The target is the pyruvate-formate lyase-activating enzyme from Archaeoglobaceae. The site spans several strands and adjoining loops, where aromatic and aliphatic side chains lie among numerous arginines and lysines.

Target sequence: MRVISYGGCRVDVGLCNLRCPYCVHLSEETEEVDVERIARALKGCRHVYVGGAEPTVHGDLVDLLRLLKENGSEVTLKTNGLLPRRVEETLPFVDRYVFELKGDFDDVRSVALLSGLSEERARRYVESLMKSIEIARSAGKKIRIWFRAIPEYIDENRFRKMMGRIGKVDEVLVYQFLSKPEWDKPFDDAEMPSYEFVRRLGEIAREYADRVIMVGERREEL

Starting nanobody (VHH) sequence: QLQLVETGGGLVKPGGSLRLSCVVSGFDYSFPLDAWVRQAPGKELEWVSSIISDLGKTYYEDSVKGRFTISTDNAKNTLYLQMSSLKPEDTAVYYCARTDLSSDWDGDLHWGQGTQVTVSS

The predicted pose of the binder on its target:
Amino acid sequence: MRVISYGGCRVDVGLCNLRCPYCVHLSEETEEVDVERIARALKGCRHVYVGGAEPTVHGDLVDLLRLLKENGSEVTLKTNGLLPRRVEETLPFVDRYVFELKGDFDDVRSVALLSGLSEERARRYVESLMKSIEIARSAGKKIRIWFRAIPEYIDENRFRKMMGRIGKVDEVLVYQFLSKPEWDKPFDDAEMPSYEFVRRLGEIAREYADRVIMVGERREEL
Amino acid sequence: QLQLVETGGGLVKPGGSLRLSCVVSGFDYSFPLDAWVRQAPGKELEWVSSIISDLGKTYYEDSVKGRFTISTDNAKNTLYLQMSSLKPEDTAVYYCARTDLSSDWDGDLHWGQGTQVTVSS
């Protein structure tokens, strides 16, 4: 498996099927590591997070997840959800999914820009992500929606409509920051939202989740 | 695992000062948000202050602005809260916390055992 790092009850993989302009993972150095070595390094972890760029693009992902479950860990898998069949294959070995939303689902141009896809592929991505969420929900898995609050691409009314389209989930996390400064346009011109904007989105998310987390200048739960 | 240990609490008279410390050990986050939160008796957790050392940015809850100062010593992996002009309403258990801002996963937020601050005549 091509990885950025592993240890501390966490695996951050390299490689992705998207090219998000805010992504910090695709610029990181990577190493090829056997999944057995990764799983041995994470023995004794009660909870393991598998994330980084995009875990579902790795052919040995299911083998890693099986080994982590054999260690007795609870497993959280972060994915962009572009590959619903891969999500389905992970179901026996995942306790919680984290799905990142990219832009406003009713504004395909925003999704294309934030995913690095063409508008045609971005429309298919929204469909695939909605399917991935439903696969996890129908299997009784815990679901966290992770959302980057970028005011140029979302507002309160759009966010409410998008959350209504997704439906009830276990957790929502709303994130304030644009990532690292090596970003290209349009993100060079994007403005970081106020934490108050993040809080307003968090208040909306309470209608759709039992647990709402806001991360930015501070970390709060509602 | 990430461990956070708060120290420096105690009993102080109104108008007094305290310095809280938080030693962070275990796995190192690549882009940390460090924070102080507090819980007064019978109240919910309240955010007090945050620092993002990598950006040189500090943030304060309105009621503590000008009285409290958050800082870090990265060489010692230690977070501080310098509290001055203390008021009875500052009485609480104070917790430090760390979040990884470079991750889509924040984990469950881990707090230490806390340190008691009591401001009383």

All structures and effects on binding are computed rather than measured. Each variant is compared with the reference, the best design up to that step. Numbering is sequential along each chain, and substitutions are always in the binder.

## Step 1: position 50

S to Y at framework position 50 is predicted to impair binding severely. Binder S50 hydrogen-bonds to the backbone of target E217, and the variant cannot be placed reliably. Tyrosine is probably too large for this close approach.

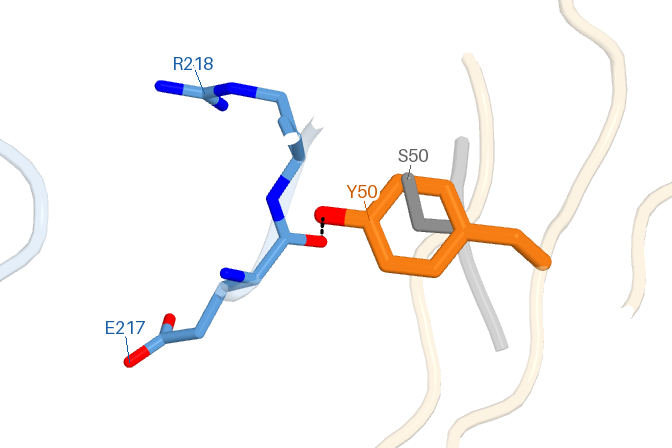
S to Y at position 50 near target E217 and R218, with the old side chain gray, the new one orange and target residues blue. In every panel, a dashed line is a polar contact in that particular model; a bond that most other predictions lack is treated as absent in the text.

## Step 2: position 104

With D to P at position 104 in CDR3, the modelled interface improves, and this variant becomes the reference. A salt bridge to target K78 is lost, but proline keeps the packing against target W146, adds Y49 and V98, and forms a backbone hydrogen bond to R144. Its compact ring appears to suit this largely hydrophobic patch.

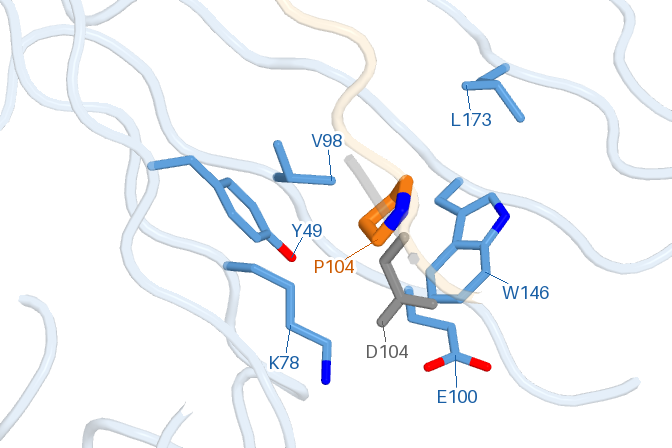
D to P at position 104, with target Y49, K78, V98 and W146.

## Step 3: position 101

L to E at position 101 in CDR3 is expected to reduce affinity sharply. Leucine rests against target Y175 and L178, with a backbone hydrogen bond to Y175. The variant has no dependable binding mode, plausibly because burying a charge here is costly.

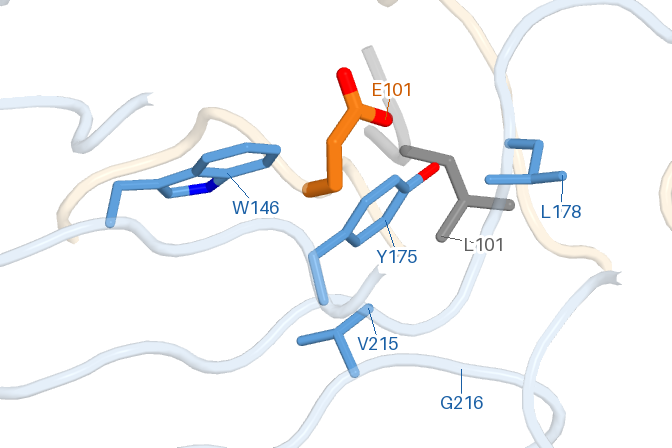
L to E at position 101, with target Y175 and L178.

## Step 4: positions 55 and 59

L to F at position 55 and Y to R at position 59, both in CDR2, are predicted to impair binding greatly. In the reference, leucine contacts target L178 and K180, and tyrosine lies against target E217. The variant's placement is uncertain, and neither substitution can be blamed alone.

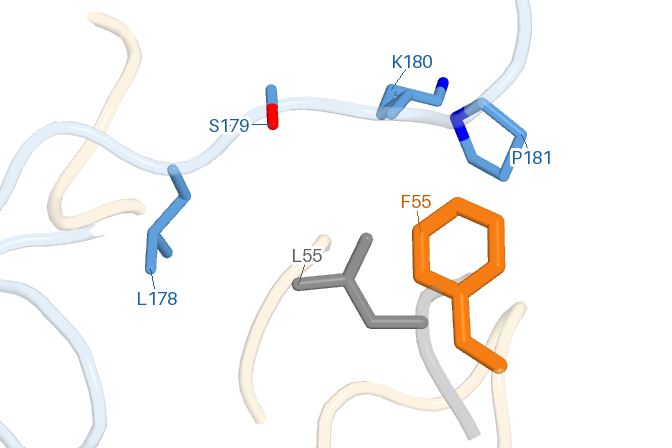
L to F at position 55, overlaid on the reference pose, with target L178 and K180.

## Step 5: position 33

The variant with L to R at position 33 in CDR1 is predicted to bind far worse. Leucine packs against target R218, whereas arginine only grazes that stretch, and binder L109 loses contact with target R219. Repulsion from these two arginines may contribute.

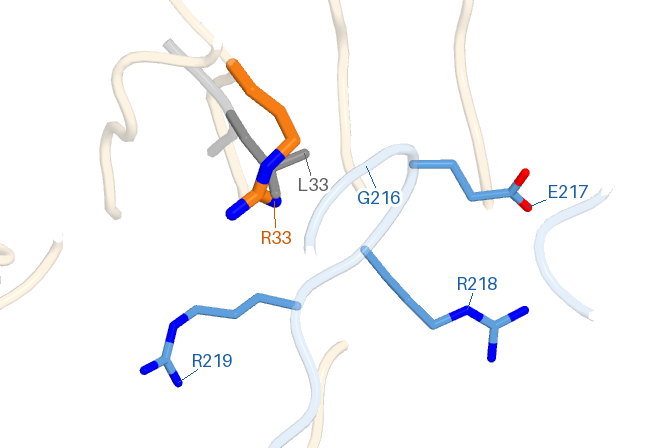
L to R at position 33, with target G216 through R219.

## Step 6: positions 31 and 54

F to Y at position 31 in CDR1 and D to S at position 54 in CDR2 are together expected to enhance affinity, and both enter the reference. The ring stays against target K180 and exchanges target L178 and W183 for V24, while serine gives up a salt bridge to K180. Binder W105 gains target H47, and binder F27 loses target R10. These mixed changes do not show which substitution helps.

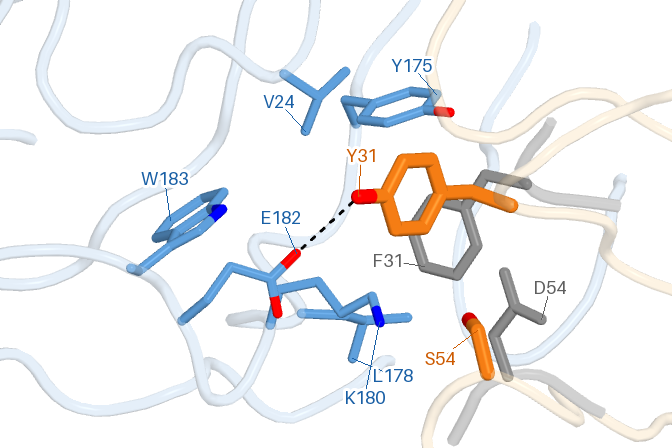
F to Y at position 31 and D to S at position 54, with target V24, L178, K180 and W183.

## Step 7: positions 103 and 109

With S to N at position 103 and L to I at position 109, both in CDR3, the modelled interface deteriorates markedly. Isoleucine preserves the contact with target R219. Asparagine packs against target R10 and Y49 and hydrogen-bonds to the latter, but binder P104 loses target Y49 and V98. Asparagine may displace its neighbour, although its effect is not isolated.

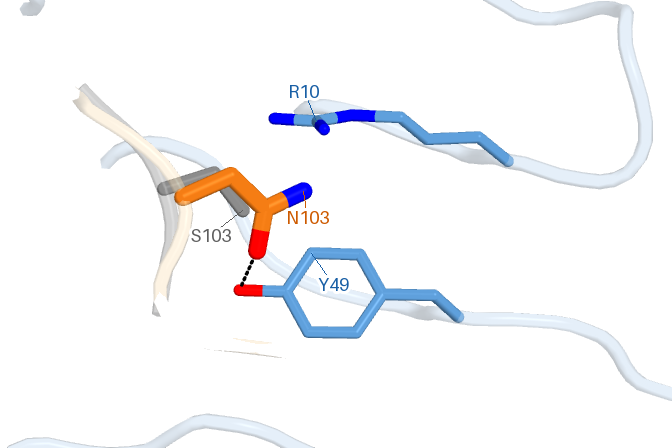
S to N at position 103, with target R10 and Y49.

## Step 8: positions 31 and 55

Y to F at position 31, combined with L to T at position 55, is predicted to impair binding. Phenylalanine loses target V24, and threonine merely brushes target S179 in place of leucine's packing on L178 and K180. Either loss could be responsible.

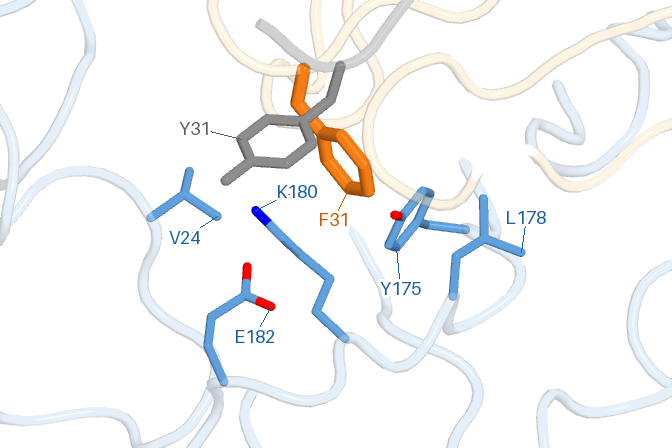
Y to F at position 31, with target V24 and K180.

## Step 9: position 52

I to L at position 52 in CDR2 is expected to reduce affinity. Leucine sits more closely against target L178, and binder Y31 gains a hydrogen bond to target K180. However, binder L101 loses its backbone hydrogen bond to target Y175, suggesting that the altered branching disturbs CDR3.

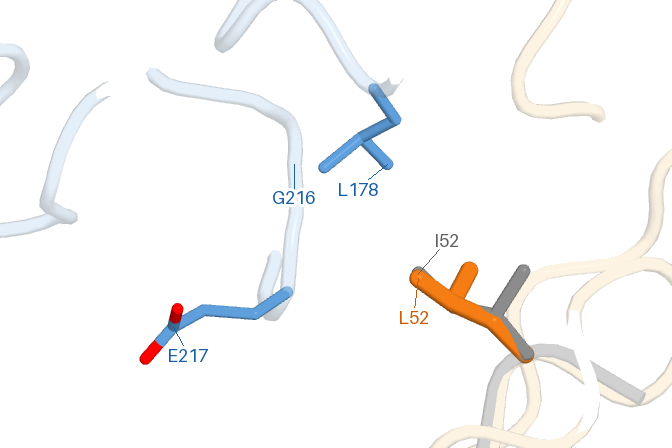
I to L at position 52, with target L178 and G216.

## Step 10: position 109

L to H at position 109 leaves predicted binding about the same, so the reference keeps leucine. Histidine still lies against target R219 and adds a hydrogen bond to it, without evident benefit.

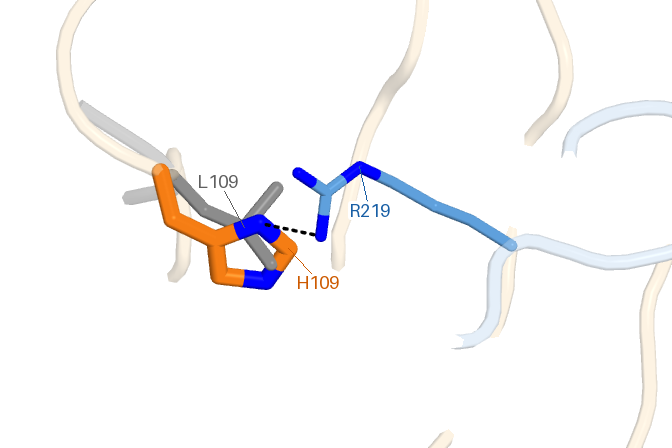
L to H at position 109, with target R219.

## Step 11: position 55

With L to G at position 55, the nanobody is predicted to bind worse. Glycine has no side chain to cover target L178 and K180. New contacts from binder F27, Y31 and I52 apparently fail to compensate.

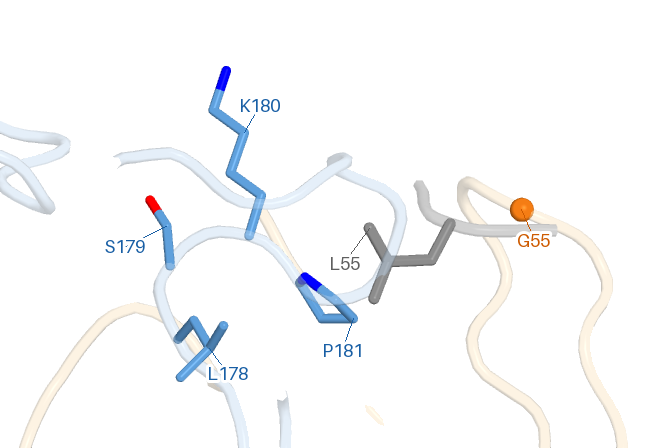
L to G at position 55, with target L178 through P181.

## Step 12: position 104

P to D at position 104 is predicted to impair binding, in agreement with step 2. Aspartate retains proline's contacts and adds a salt bridge to target K78 and a hydrogen bond to target Y49, so contacts alone do not explain the result. The cost of burying a carboxylate, or the loss of proline's rigidity, may outweigh these bonds.

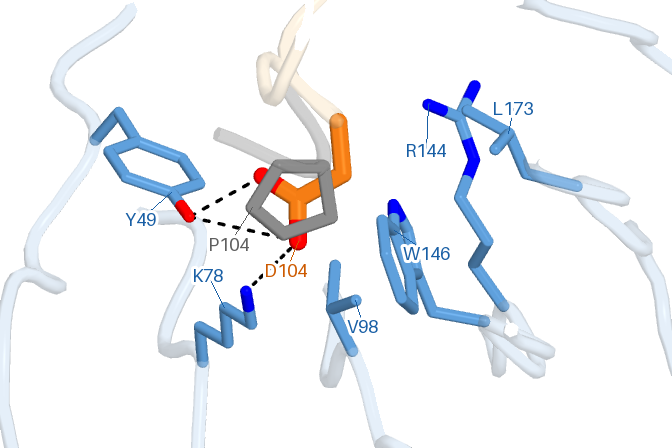
P to D at position 104, with target Y49, K78, V98 and W146.

## Step 13: position 109

Expected affinity is essentially unchanged by L to D at position 109, which is not carried forward. Aspartate makes no persistent contact, suggesting that leucine's packing against target R219 is dispensable.

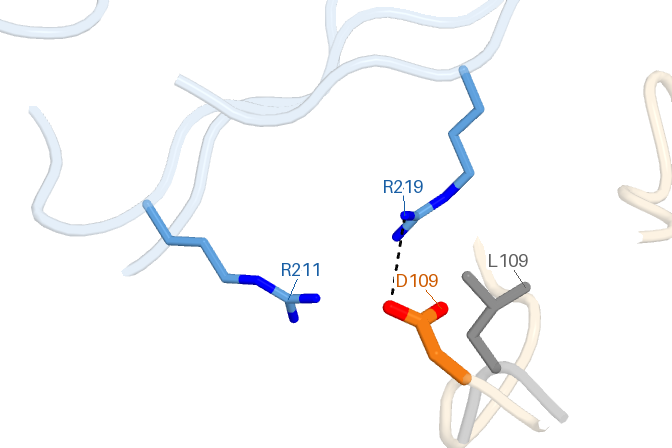
L to D at position 109, with target R211 and R219.

## Step 14: position 33

L to D at position 33 is expected to reduce affinity greatly. Packing against target R218 disappears, and binder P104 loses target Y49. Since both charges fare badly here, the loss of nonpolar contact is a likelier explanation than repulsion alone.

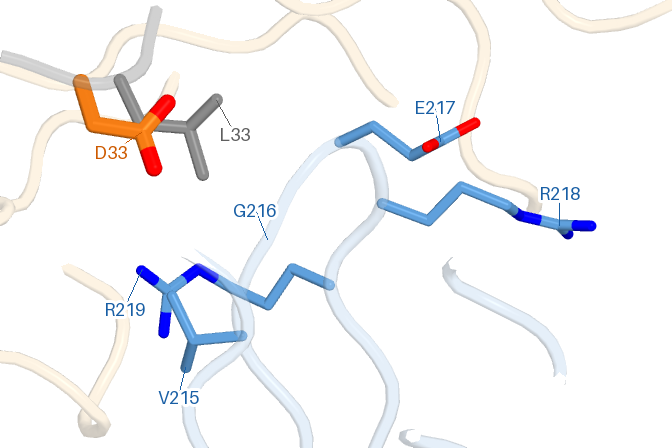
L to D at position 33, with target V215 through R219.

## Step 15: position 105

After W to N at position 105 in CDR3, the modelled interface deteriorates. Tryptophan spans target H47, Y49 and T76, whereas asparagine reaches only Y49. A new salt bridge from binder D106 to target R96 seems insufficient to replace the broad ring.

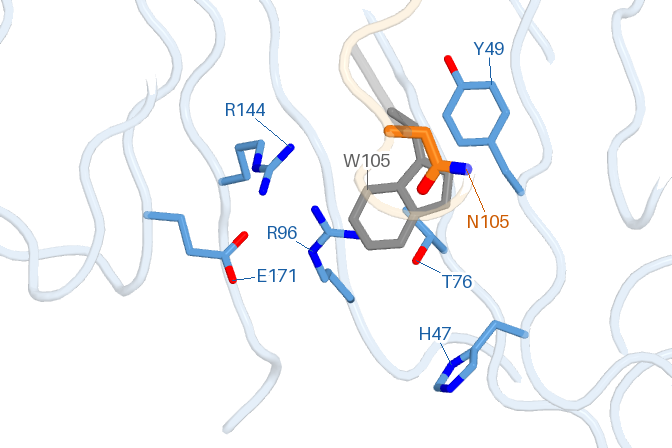
W to N at position 105, with target H47, Y49, T76 and R96.

## Step 16: position 33

The variant with L to F at position 33 is predicted to bind much worse. Phenylalanine keeps target R218 and adds E217, so lost contacts do not account for this. Taken with the charged variants, it suggests that leucine's size and shape matter alongside its hydrophobicity.

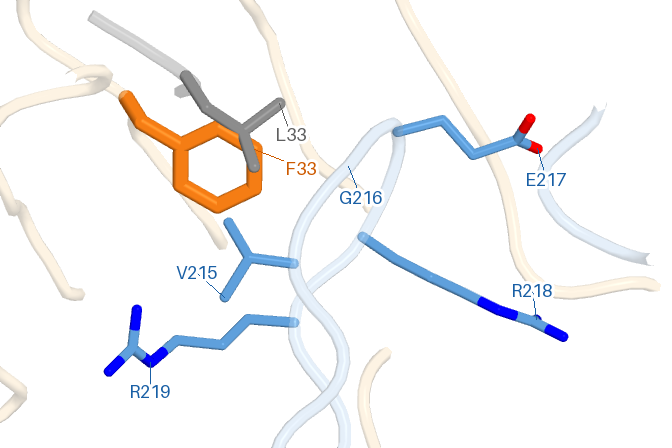
L to F at position 33, with target E217 and R218.

## Step 17: position 28

D to T at position 28 in CDR1 is predicted to improve binding and joins the reference. Neither residue contacts the target consistently, so the cause is unclear and may be indirect.

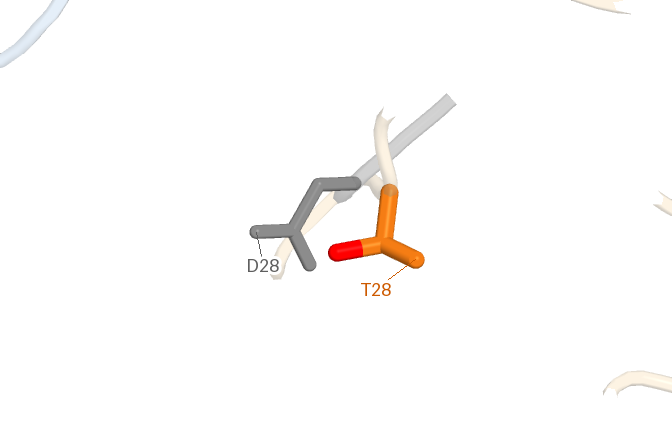
D to T at position 28, with no target residue near enough to be drawn.

## The resulting design

The best design overall combines D to T at position 28, F to Y at position 31, D to S at position 54 and D to P at position 104. It is predicted to bind far better than the starting nanobody, and its interface is modelled with confidence.

Final sequence: QLQLVETGGGLVKPGGSLRLSCVVSGFTYSYPLDAWVRQAPGKELEWVSSIISSLGKTYYEDSVKGRFTISTDNAKNTLYLQMSSLKPEDTAVYYCARTDLSSPWDGDLHWGQGTQVTVSS

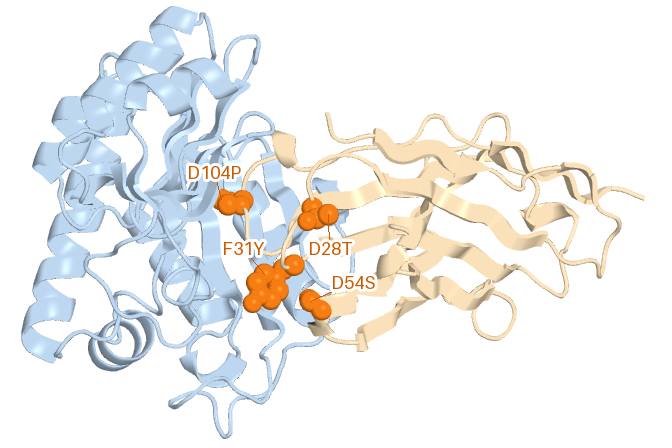
The final complex, with the target pale blue, the binder pale orange and side chains that differ from the start as orange spheres.

## What the predictions favor

On the target's strands, the predictions favor a compact proline at binder position 104, against target Y49, K78, V98 and W146, and a broad tryptophan at 105, across target H47, Y49 and T76. Acidic residues surround this pair, although none is varied here: binder D100 and D108 form salt bridges with target R10, and binder D106 with target R144, R211 and R219.

Elsewhere in the binder, they favor leucine at 33 against target R218, leucine at 55 against target L178 and K180, leucine over glutamate at 101, a small serine at 50 and isoleucine at 52. Binder Y31 and S54 are supported as a pair, threonine is preferred to aspartate at 28, and position 109 tolerates histidine or aspartate.

The changes to avoid are a charge or an aromatic ring at 33, bulk at 50, a carboxylate at 101 or 104, and a much smaller side chain at 55 or 105. An added salt bridge or hydrogen bond does not by itself raise predicted affinity at this site.